The site on this Clostridium CXXX repeat peptide modification system protein poses a problem of mixed chemistry. Its helices present aromatic and aliphatic side chains among amides and acids, while the neighbouring strand and loops offer many hydrogen-bonding groups. A binder has to cover the nonpolar parts without stranding the polar ones. The structures and binding effects described here, however plausible, are predictions, not measurements.

Target sequence: MIKLGNINEDEKREILIIYERIMGLNELSLTLDTFKITDYEKKGFQNKIDIEKEKANSKYNIWWSEKIDKYKWESCKNSNWTIDFITNEVFLIEKQ

Starting nanobody sequence: QVQLVESGGGSAQPGGSLRLSCAVSGSISRDNVSGWFRQAPGKQRELVARIAADGSGPNYADSVKGRFTISRDNGWNTVYLQSNSLKPEDSAVYYCNVLQLNSPRLLLEDYWGQGTQVTVSS

The two are predicted to dock like this:
């Protein structure tokens, strides 16, 4: 785990909104089978979820690209990016 | 797995043009952010251009605005950089980059190509 730097509180607020949206959509998708709904209704809900997930994922990727460019963080080829939201620290972590 | 292969580099005269291509293979989501970076000897790697799938327009470094155009095909399998009005200062190794959310893990993955050399004579 390699620390690259920090984000500020405004940046934390921006990404947490996106993060929470993604988590909520993932949870909704996982729970669809527990509702008593028709296959037709389930397909309709899943399509709406998929559209919203694509939008949220895009915002997540753009946010990261903007921060990487702003702070000039450099990646390691075998690593992924993550944030510690308690400390606002940004890390590269090794790909599994 | 994702692989990025750059092509289209080479030599140009000042004022000339080159079109760089980045062929993307493997699992790539439609919501990725694709881009081009460059690095000249003894300098930091710098962003040239990025393009996202969210409907926002492409974003460019100030040094290339009006001269370079980034685009991607409808399937997002190829990312292009049309580099016009080339200057000796544009000489560098150009790298393709893709940023992509691993949604189940909420991790940002990045992928890099091997680079393609662009040389503009002085």
């Amino acid at each position: 785990m390699i620390k690259l730097g920090n984000i500020n509180e405004d940046e934390k607020r921006e990404i947490l909104i996106i993060y929470e949206r993604i988590m909520g959509l993932n949870e909704l998708s996982l729970t669809l089978d527990t509702f008593k709904i028709t296959d037709y209704e389930k397909k309709g809900f899943q399509n709406k979820i998929d559209i919203e997930k694509e939008k949220a994922n895009s915002k997540y990727n753009i946010w990261w690209s903007e921060k990487i460019d702003k702070y000039k963080w450099e990646s390691c080829k075998n690593s992924n990016w993550t944030i510690d939201f308690i400390t606002n620290e940004v890390f590269l972590i090794e790909k599994q | 797995q994702v692989q990025l292969v750059e092509s289209g580099g080479g030599s140009a005269q000042p004022g000339g043009s080159l079109r760089l291509s980045c062929a993307v293979s493997g699992s790539i989501s439609r919501d990725n952010v694709s881009g081009w970076f460059r690095q000249a000897p003894g300098k930091q790697r710098e962003l040239v251009a990025r393009i996202a799938a969210d409907g926002s327009g492409p974003n460019y470094a100030d040094s290339v605005k009006g001269r370079f155009t980034i685009s991607r095909d409808n399937g997002w399998n190829t990312v292009y950089l049309q580099s016009n009005s080339l200057k000796p200062e544009d000489s560098a190794v150009y790298y393709c980059n893709v940023l992509q959310l691993n949604s189940p893990r909420l991790l940002l993955e990045d992928y890099w190509g091997q680079g393609t050399q662009v040389t503009v004579s002085s």

Numbering runs sequentially along each chain, not by an antibody scheme. At the outset, the nanobody's CDR1 and CDR2 rest on the helical surface, and CDR3 spans helices, strand and loops. Each variant is one substitution in the incumbent, the best design so far, and is judged against it.

Incorporating Ala52Gln in CDR2 is predicted to reduce affinity. Alanine lies against target Ile62; glutamine keeps that contact and adds a hydrogen bond to target Ser58. Some framework contacts also appear, but binder Arg50 loses its salt bridge to target Asp69, and binder Asp31 a hydrogen bond to target Asn61. Making room for the longer side chain may shift the binder. Ala52 stays.

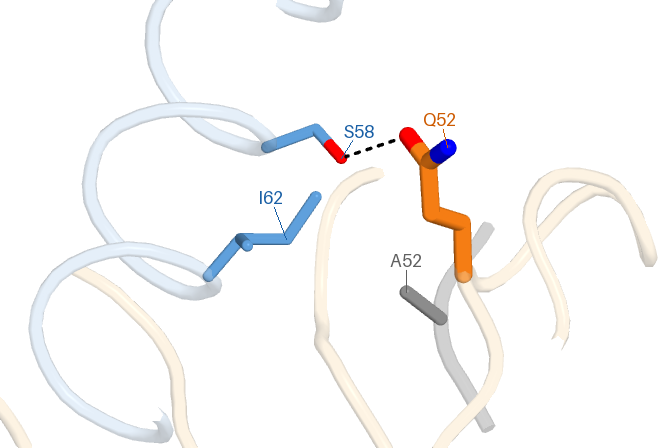
Ala52Gln beside target Ser58 and Ile62, with the old side chain gray, the new one orange and target residues blue. Each close-up shows one of several predicted models, with close polar atoms joined by dashes; the description keeps to bonds found in a majority of the models.

Once Asp110Leu is made in CDR3, the binder is expected to grip the target far more loosely than the incumbent does. Aspartate hydrogen-bonds to target Ser75 and Trp81, which a leucine side chain cannot do. The variant has no reliable docked structure, so blaming those missing bonds is an inference. The substitution is dropped.

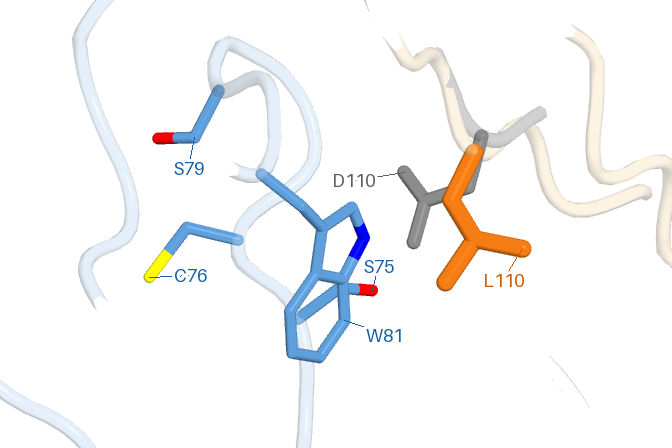
Asp110Leu laid onto the earlier design's pose, with target Ser75, Cys76, Ser79 and Trp81.

If the binder is given Leu106Thr in CDR3, it is predicted to bind much worse. Leucine rests against target Tyr19 and Met23, a nonpolar helical patch. Threonine is shorter and carries a hydroxyl, so it probably covers that patch poorly, although the variant's placement is too uncertain to show this. Leucine is retained.

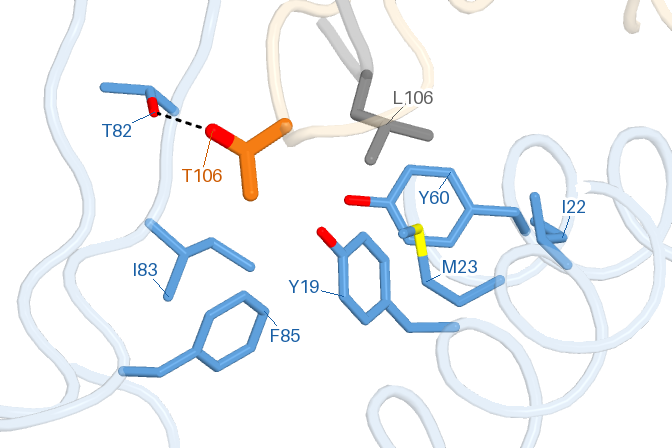
Leu106Thr with target residues including Tyr19, Ile22, Met23 and Tyr60.

Incorporating Val33His in CDR1 sharply reduces predicted affinity. Valine sits against target Asn61 and Ile62, on a helix. A larger, polar imidazole may not fit there, though no dependable pose emerges from which to read new contacts. The starting design remains the incumbent.

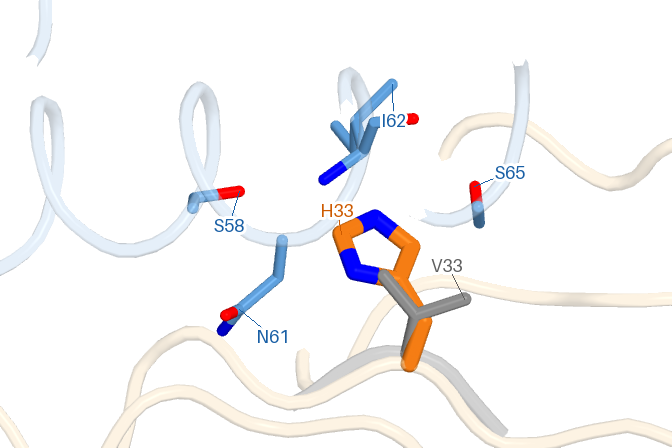
Val33His laid onto the earlier design's pose, with target Ser58, Asn61, Ile62 and Ser65.

Once Leu101Phe is made in CDR3, the modelled binder grips the target more tightly than the incumbent does. Both residues contact target Tyr60 and make a backbone hydrogen bond to target Asn61, but phenylalanine exchanges a contact with target Asn57 for one with Ile22. That hydrocarbon neighbour plausibly suits a nonpolar side chain better. Elsewhere, binder Arg45 gains contact with target Cys76, while binder Leu106 gives up its backbone bond to target Tyr60. Phe101 is carried forward.

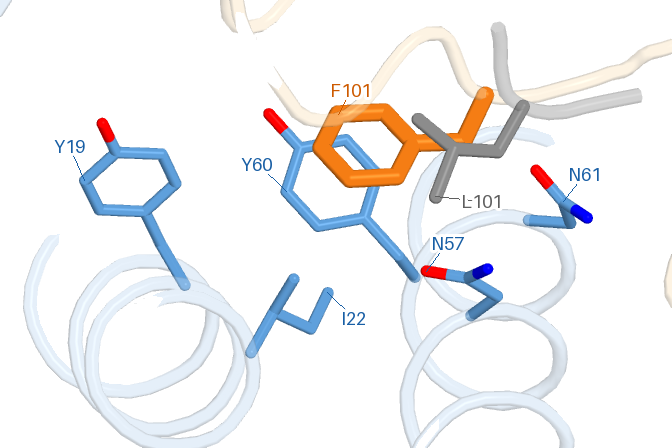
Leu101Phe among target Tyr19, Ile22, Asn57, Tyr60 and Asn61.

Given Leu107Ile in CDR3, the binder is expected to bind far worse. Either isomer touches target Asn80, so the local contact does not explain the drop. Branching nearer the backbone may alter how the loop lies along the strand. Binder Asp110 gains backbone hydrogen bonds, but binder Leu99 and Arg50 lose their packing against target Ile68 and Asp69, respectively. Leu107 stays.

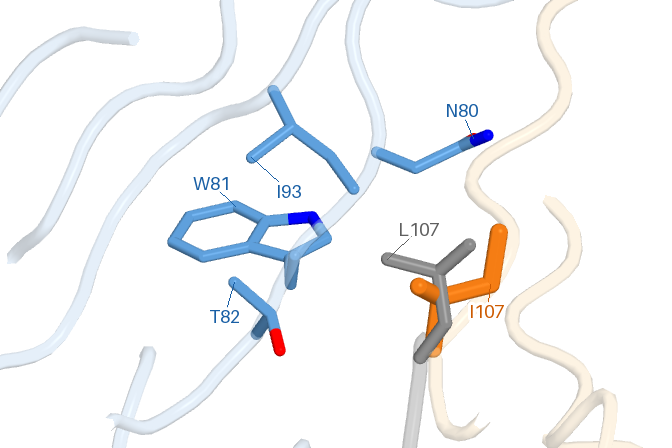
Leu107Ile with target Asn80, Trp81, Thr82 and Ile93.

Incorporating Leu108Gly in CDR3 greatly lowers computed affinity. Leucine nestles against target Asn61, Trp64 and Trp81, while its backbone pairs with that of Trp81. Glycine preserves only the backbone hydrogen bond. The likely costs are an unfilled space beside the indole rings and a more flexible loop, which backbone pairing cannot offset. The incumbent is unchanged.

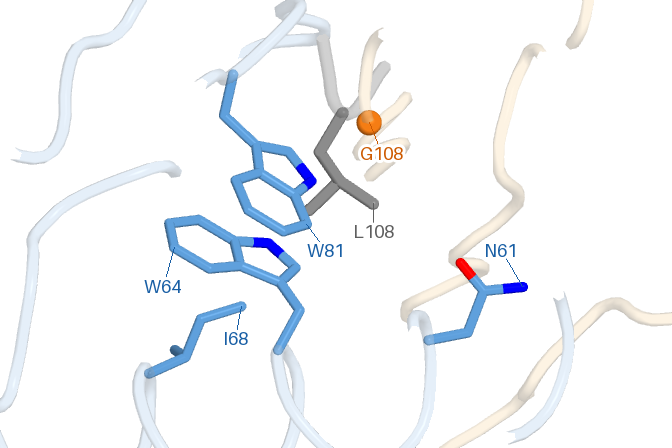
Leu108Gly with target Asn61, Trp64, Ile68 and Trp81.

Once Tyr111Ile is made at the end of CDR3, the predicted grip is looser than the incumbent's. Tyrosine lies against target Asn78 and hydrogen-bonds to target Lys95, whereas isoleucine only grazes Asn78. These polar loop residues seem better served by a long ring with a hydroxyl than by a short hydrocarbon. Tyr111 is kept.

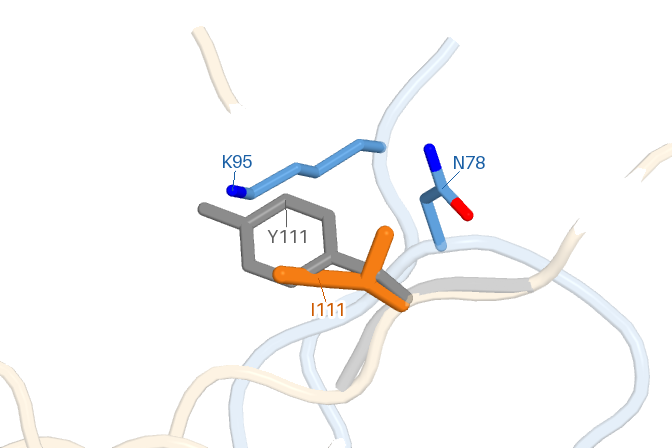
Tyr111Ile beside target Asn78 and Lys95.

If the binder is given Asp110Glu, it is predicted to bind better. Glutamate maintains the hydrogen bonds to target Ser75 and Trp81 and the backbone pairing with target Ser79, though it no longer packs against that serine. The new contacts come from the framework: binder Gln44 hydrogen-bonds to target Glu74, and binder Trp112 trades its bond to target Ser75 for one to the backbone of Lys77. The extra methylene may let the framework settle while the carboxylate keeps its partners. Glu110 joins Phe101 in the incumbent.

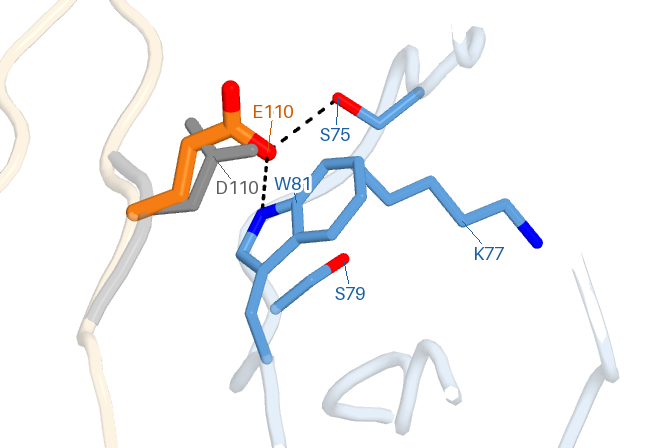
Asp110Glu with target Ser75, Lys77, Ser79 and Trp81.

Incorporating Ile28Val in CDR1 leaves predicted affinity about the same. Neither side chain makes a lasting contact with the target, which probably explains why removing a carbon matters so little. A new contact between binder Leu47 and target Asp69 brings no evident benefit, and Ile28 stays.

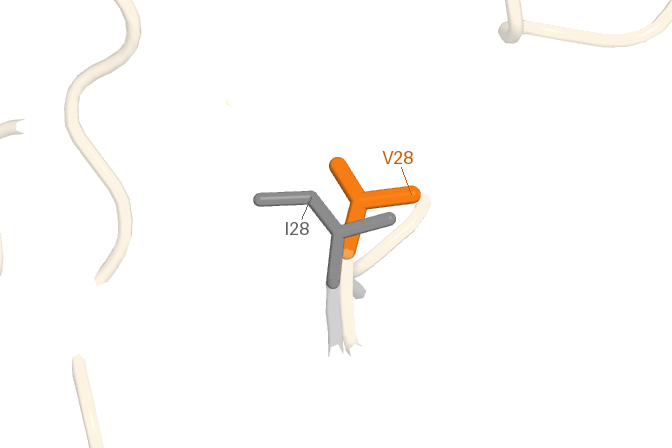
Ile28Val, with no target residue near enough to be drawn.

Once Val33Ile is made, the binder is expected to hold the target much more loosely than the incumbent does. Despite being larger, isoleucine keeps only the contact with target Asn61 and loses Ile62. Nearby, binder Asp31 loses its packing against target Ser58 and a hydrogen bond to Asn61. One added carbon may be enough to push CDR1 out of place, and new CDR3 contacts with target Lys95 do not compensate. The variant is set aside.

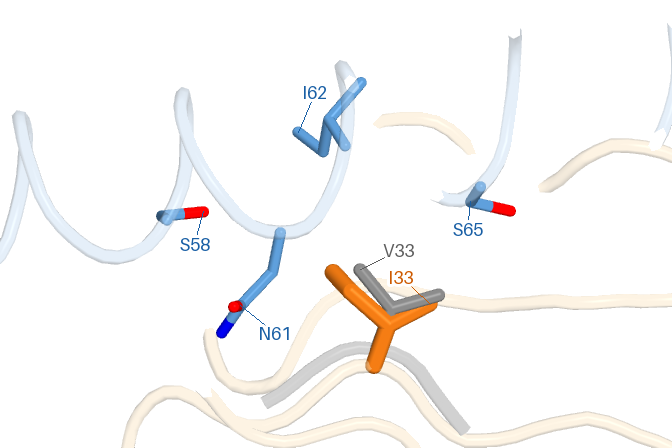
Val33Ile with target Ser58, Asn61, Ile62 and Ser65.

Given Leu106Ser, the binder is predicted to bind far worse. In the incumbent, leucine leans on the ring of target Tyr19. The serine variant cannot be placed with any certainty, but its outcome matches that of threonine, suggesting that a small hydroxyl-bearing side chain offers too little nonpolar surface here. Leu106 remains.

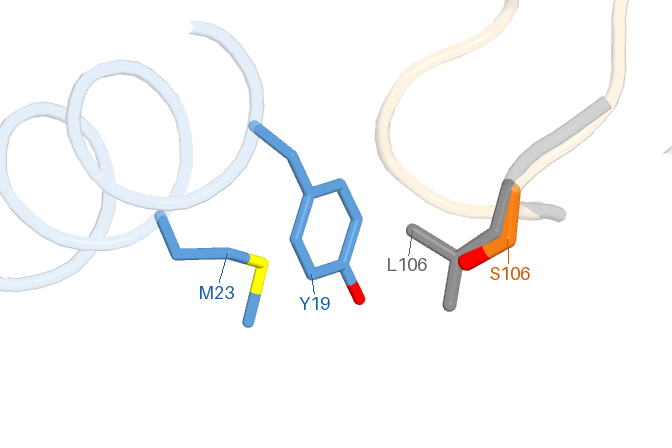
Leu106Ser laid onto the earlier design's pose, with target Tyr19 and Met23.

Incorporating Val33Thr causes a large fall in computed affinity. Threonine has nearly the shape of valine, with a hydroxyl replacing a methyl, yet it only brushes target Asn61 and Ile62. Binder Asp31 again loses a hydrogen bond to Asn61, and binder Leu99 parts from target Ile68. Taken with histidine and isoleucine, this suggests that the position needs both valine's size and its nonpolar character. Valine is kept.

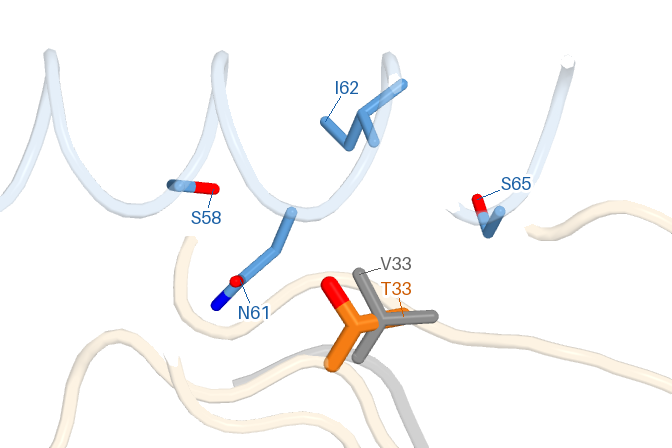
Val33Thr with target Ser58, Asn61, Ile62 and Ser65.

Once Ser56Gly is made in CDR2, the modelled binder grips about as tightly as the incumbent does. Serine makes only glancing contact with target Ile62, and glycine makes none that persists. The side chain appears to contribute little at this edge of the interface. The substitution is not adopted.

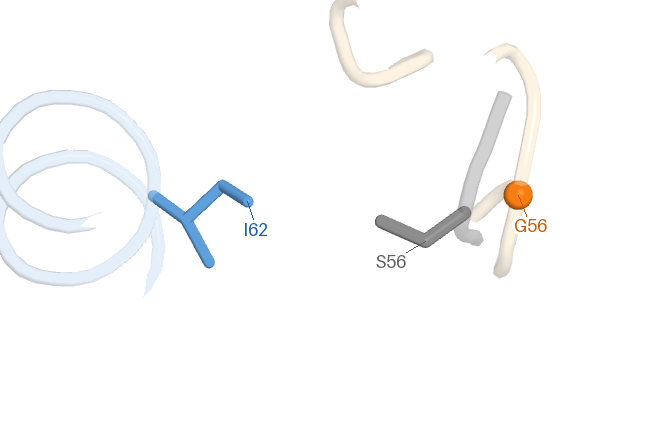
Ser56Gly beside target Ile62.

If the binder is given Glu110Gln, it is expected to bind much worse. Glutamine still pairs with the backbone of target Ser79 and rests against Trp81, but the hydrogen bonds to target Ser75 and Trp81 disappear, as do binder Gln44's contacts with target Glu74. A carboxylate can accept hydrogen bonds through both oxygens, whereas an amide replaces one with a donor and has no charge. With both acids tolerated and leucine also disfavored, the carboxylate seems to be the important feature. Glu110 stays.

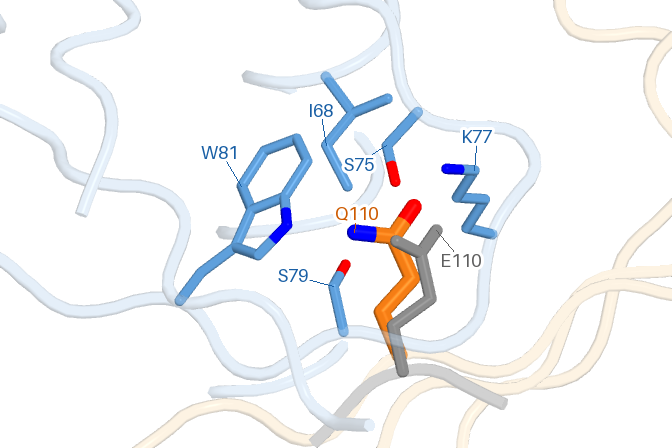
Glu110Gln with target Ile68, Ser75, Lys77, Ser79 and Trp81.

Incorporating Leu106Phe does not appreciably alter predicted affinity. Phenylalanine keeps the contact with target Tyr19 and also reaches Met23. Elsewhere, binder Leu108 contacts target Tyr60 and binder Tyr111 hydrogen-bonds to target Lys95, with no net advantage. Set beside threonine and serine, this suggests that the patch needs a sizeable hydrophobic group and that leucine already suffices. The incumbent stands.

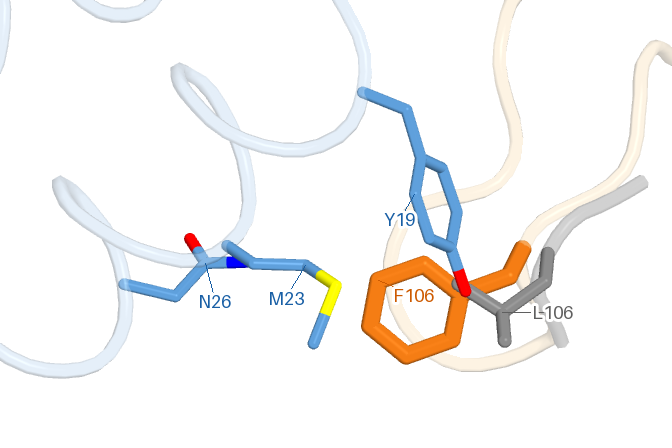
Leu106Phe with target Tyr19, Met23 and Asn26.

The best design overall carries Leu101Phe and Asp110Glu. It is predicted to bind far better than the starting nanobody, and its interface is modelled with confidence.

Final sequence: QVQLVESGGGSAQPGGSLRLSCAVSGSISRDNVSGWFRQAPGKQRELVARIAADGSGPNYADSVKGRFTISRDNGWNTVYLQSNSLKPEDSAVYYCNVLQFNSPRLLLEEYWGQGTQVTVSS

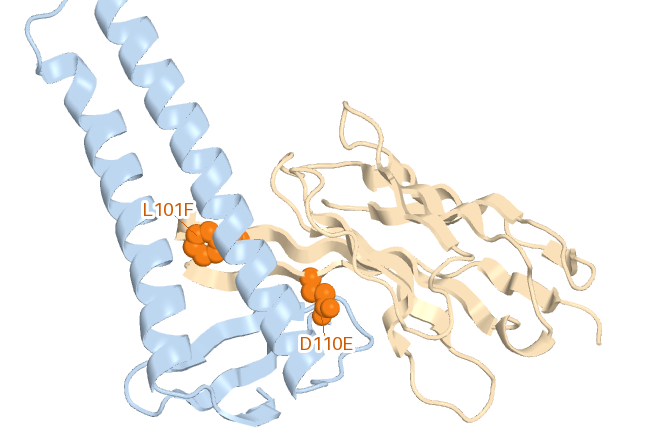
The whole final complex, with the target pale blue, the binder pale orange, and the Leu101Phe and Asp110Glu side chains as orange spheres.

Against this target, the predictions favor a CDR3 that combines hydrophobic packing with a well-placed acid. Binder position 101 does better with phenylalanine than leucine against target Ile22 and Tyr60. Position 106 takes leucine or phenylalanine against target Tyr19, and binder Leu108 covers target Trp64 and Trp81 while pairing with the strand backbone. Position 110 calls for a carboxylate facing target Ser75 and Trp81, preferably glutamate. Leucine at 107 and tyrosine at 111 are each favored over isoleucine.

On the helical face, the predictions favor compact nonpolar residues: binder Val33 against target Asn61 and Ile62, and binder Ala52 against Ile62. The hydrogen bond from binder Asp31 to target Asn61 looks worth preserving, since several poorer variants lose it, though none tests it alone. Trimming binder positions 28 and 56 makes little predicted difference. The changes to avoid are added bulk or polarity at 33, glutamine at 52, small polar residues at 106, removal of the side chain at 108, and loss of the charge at 110.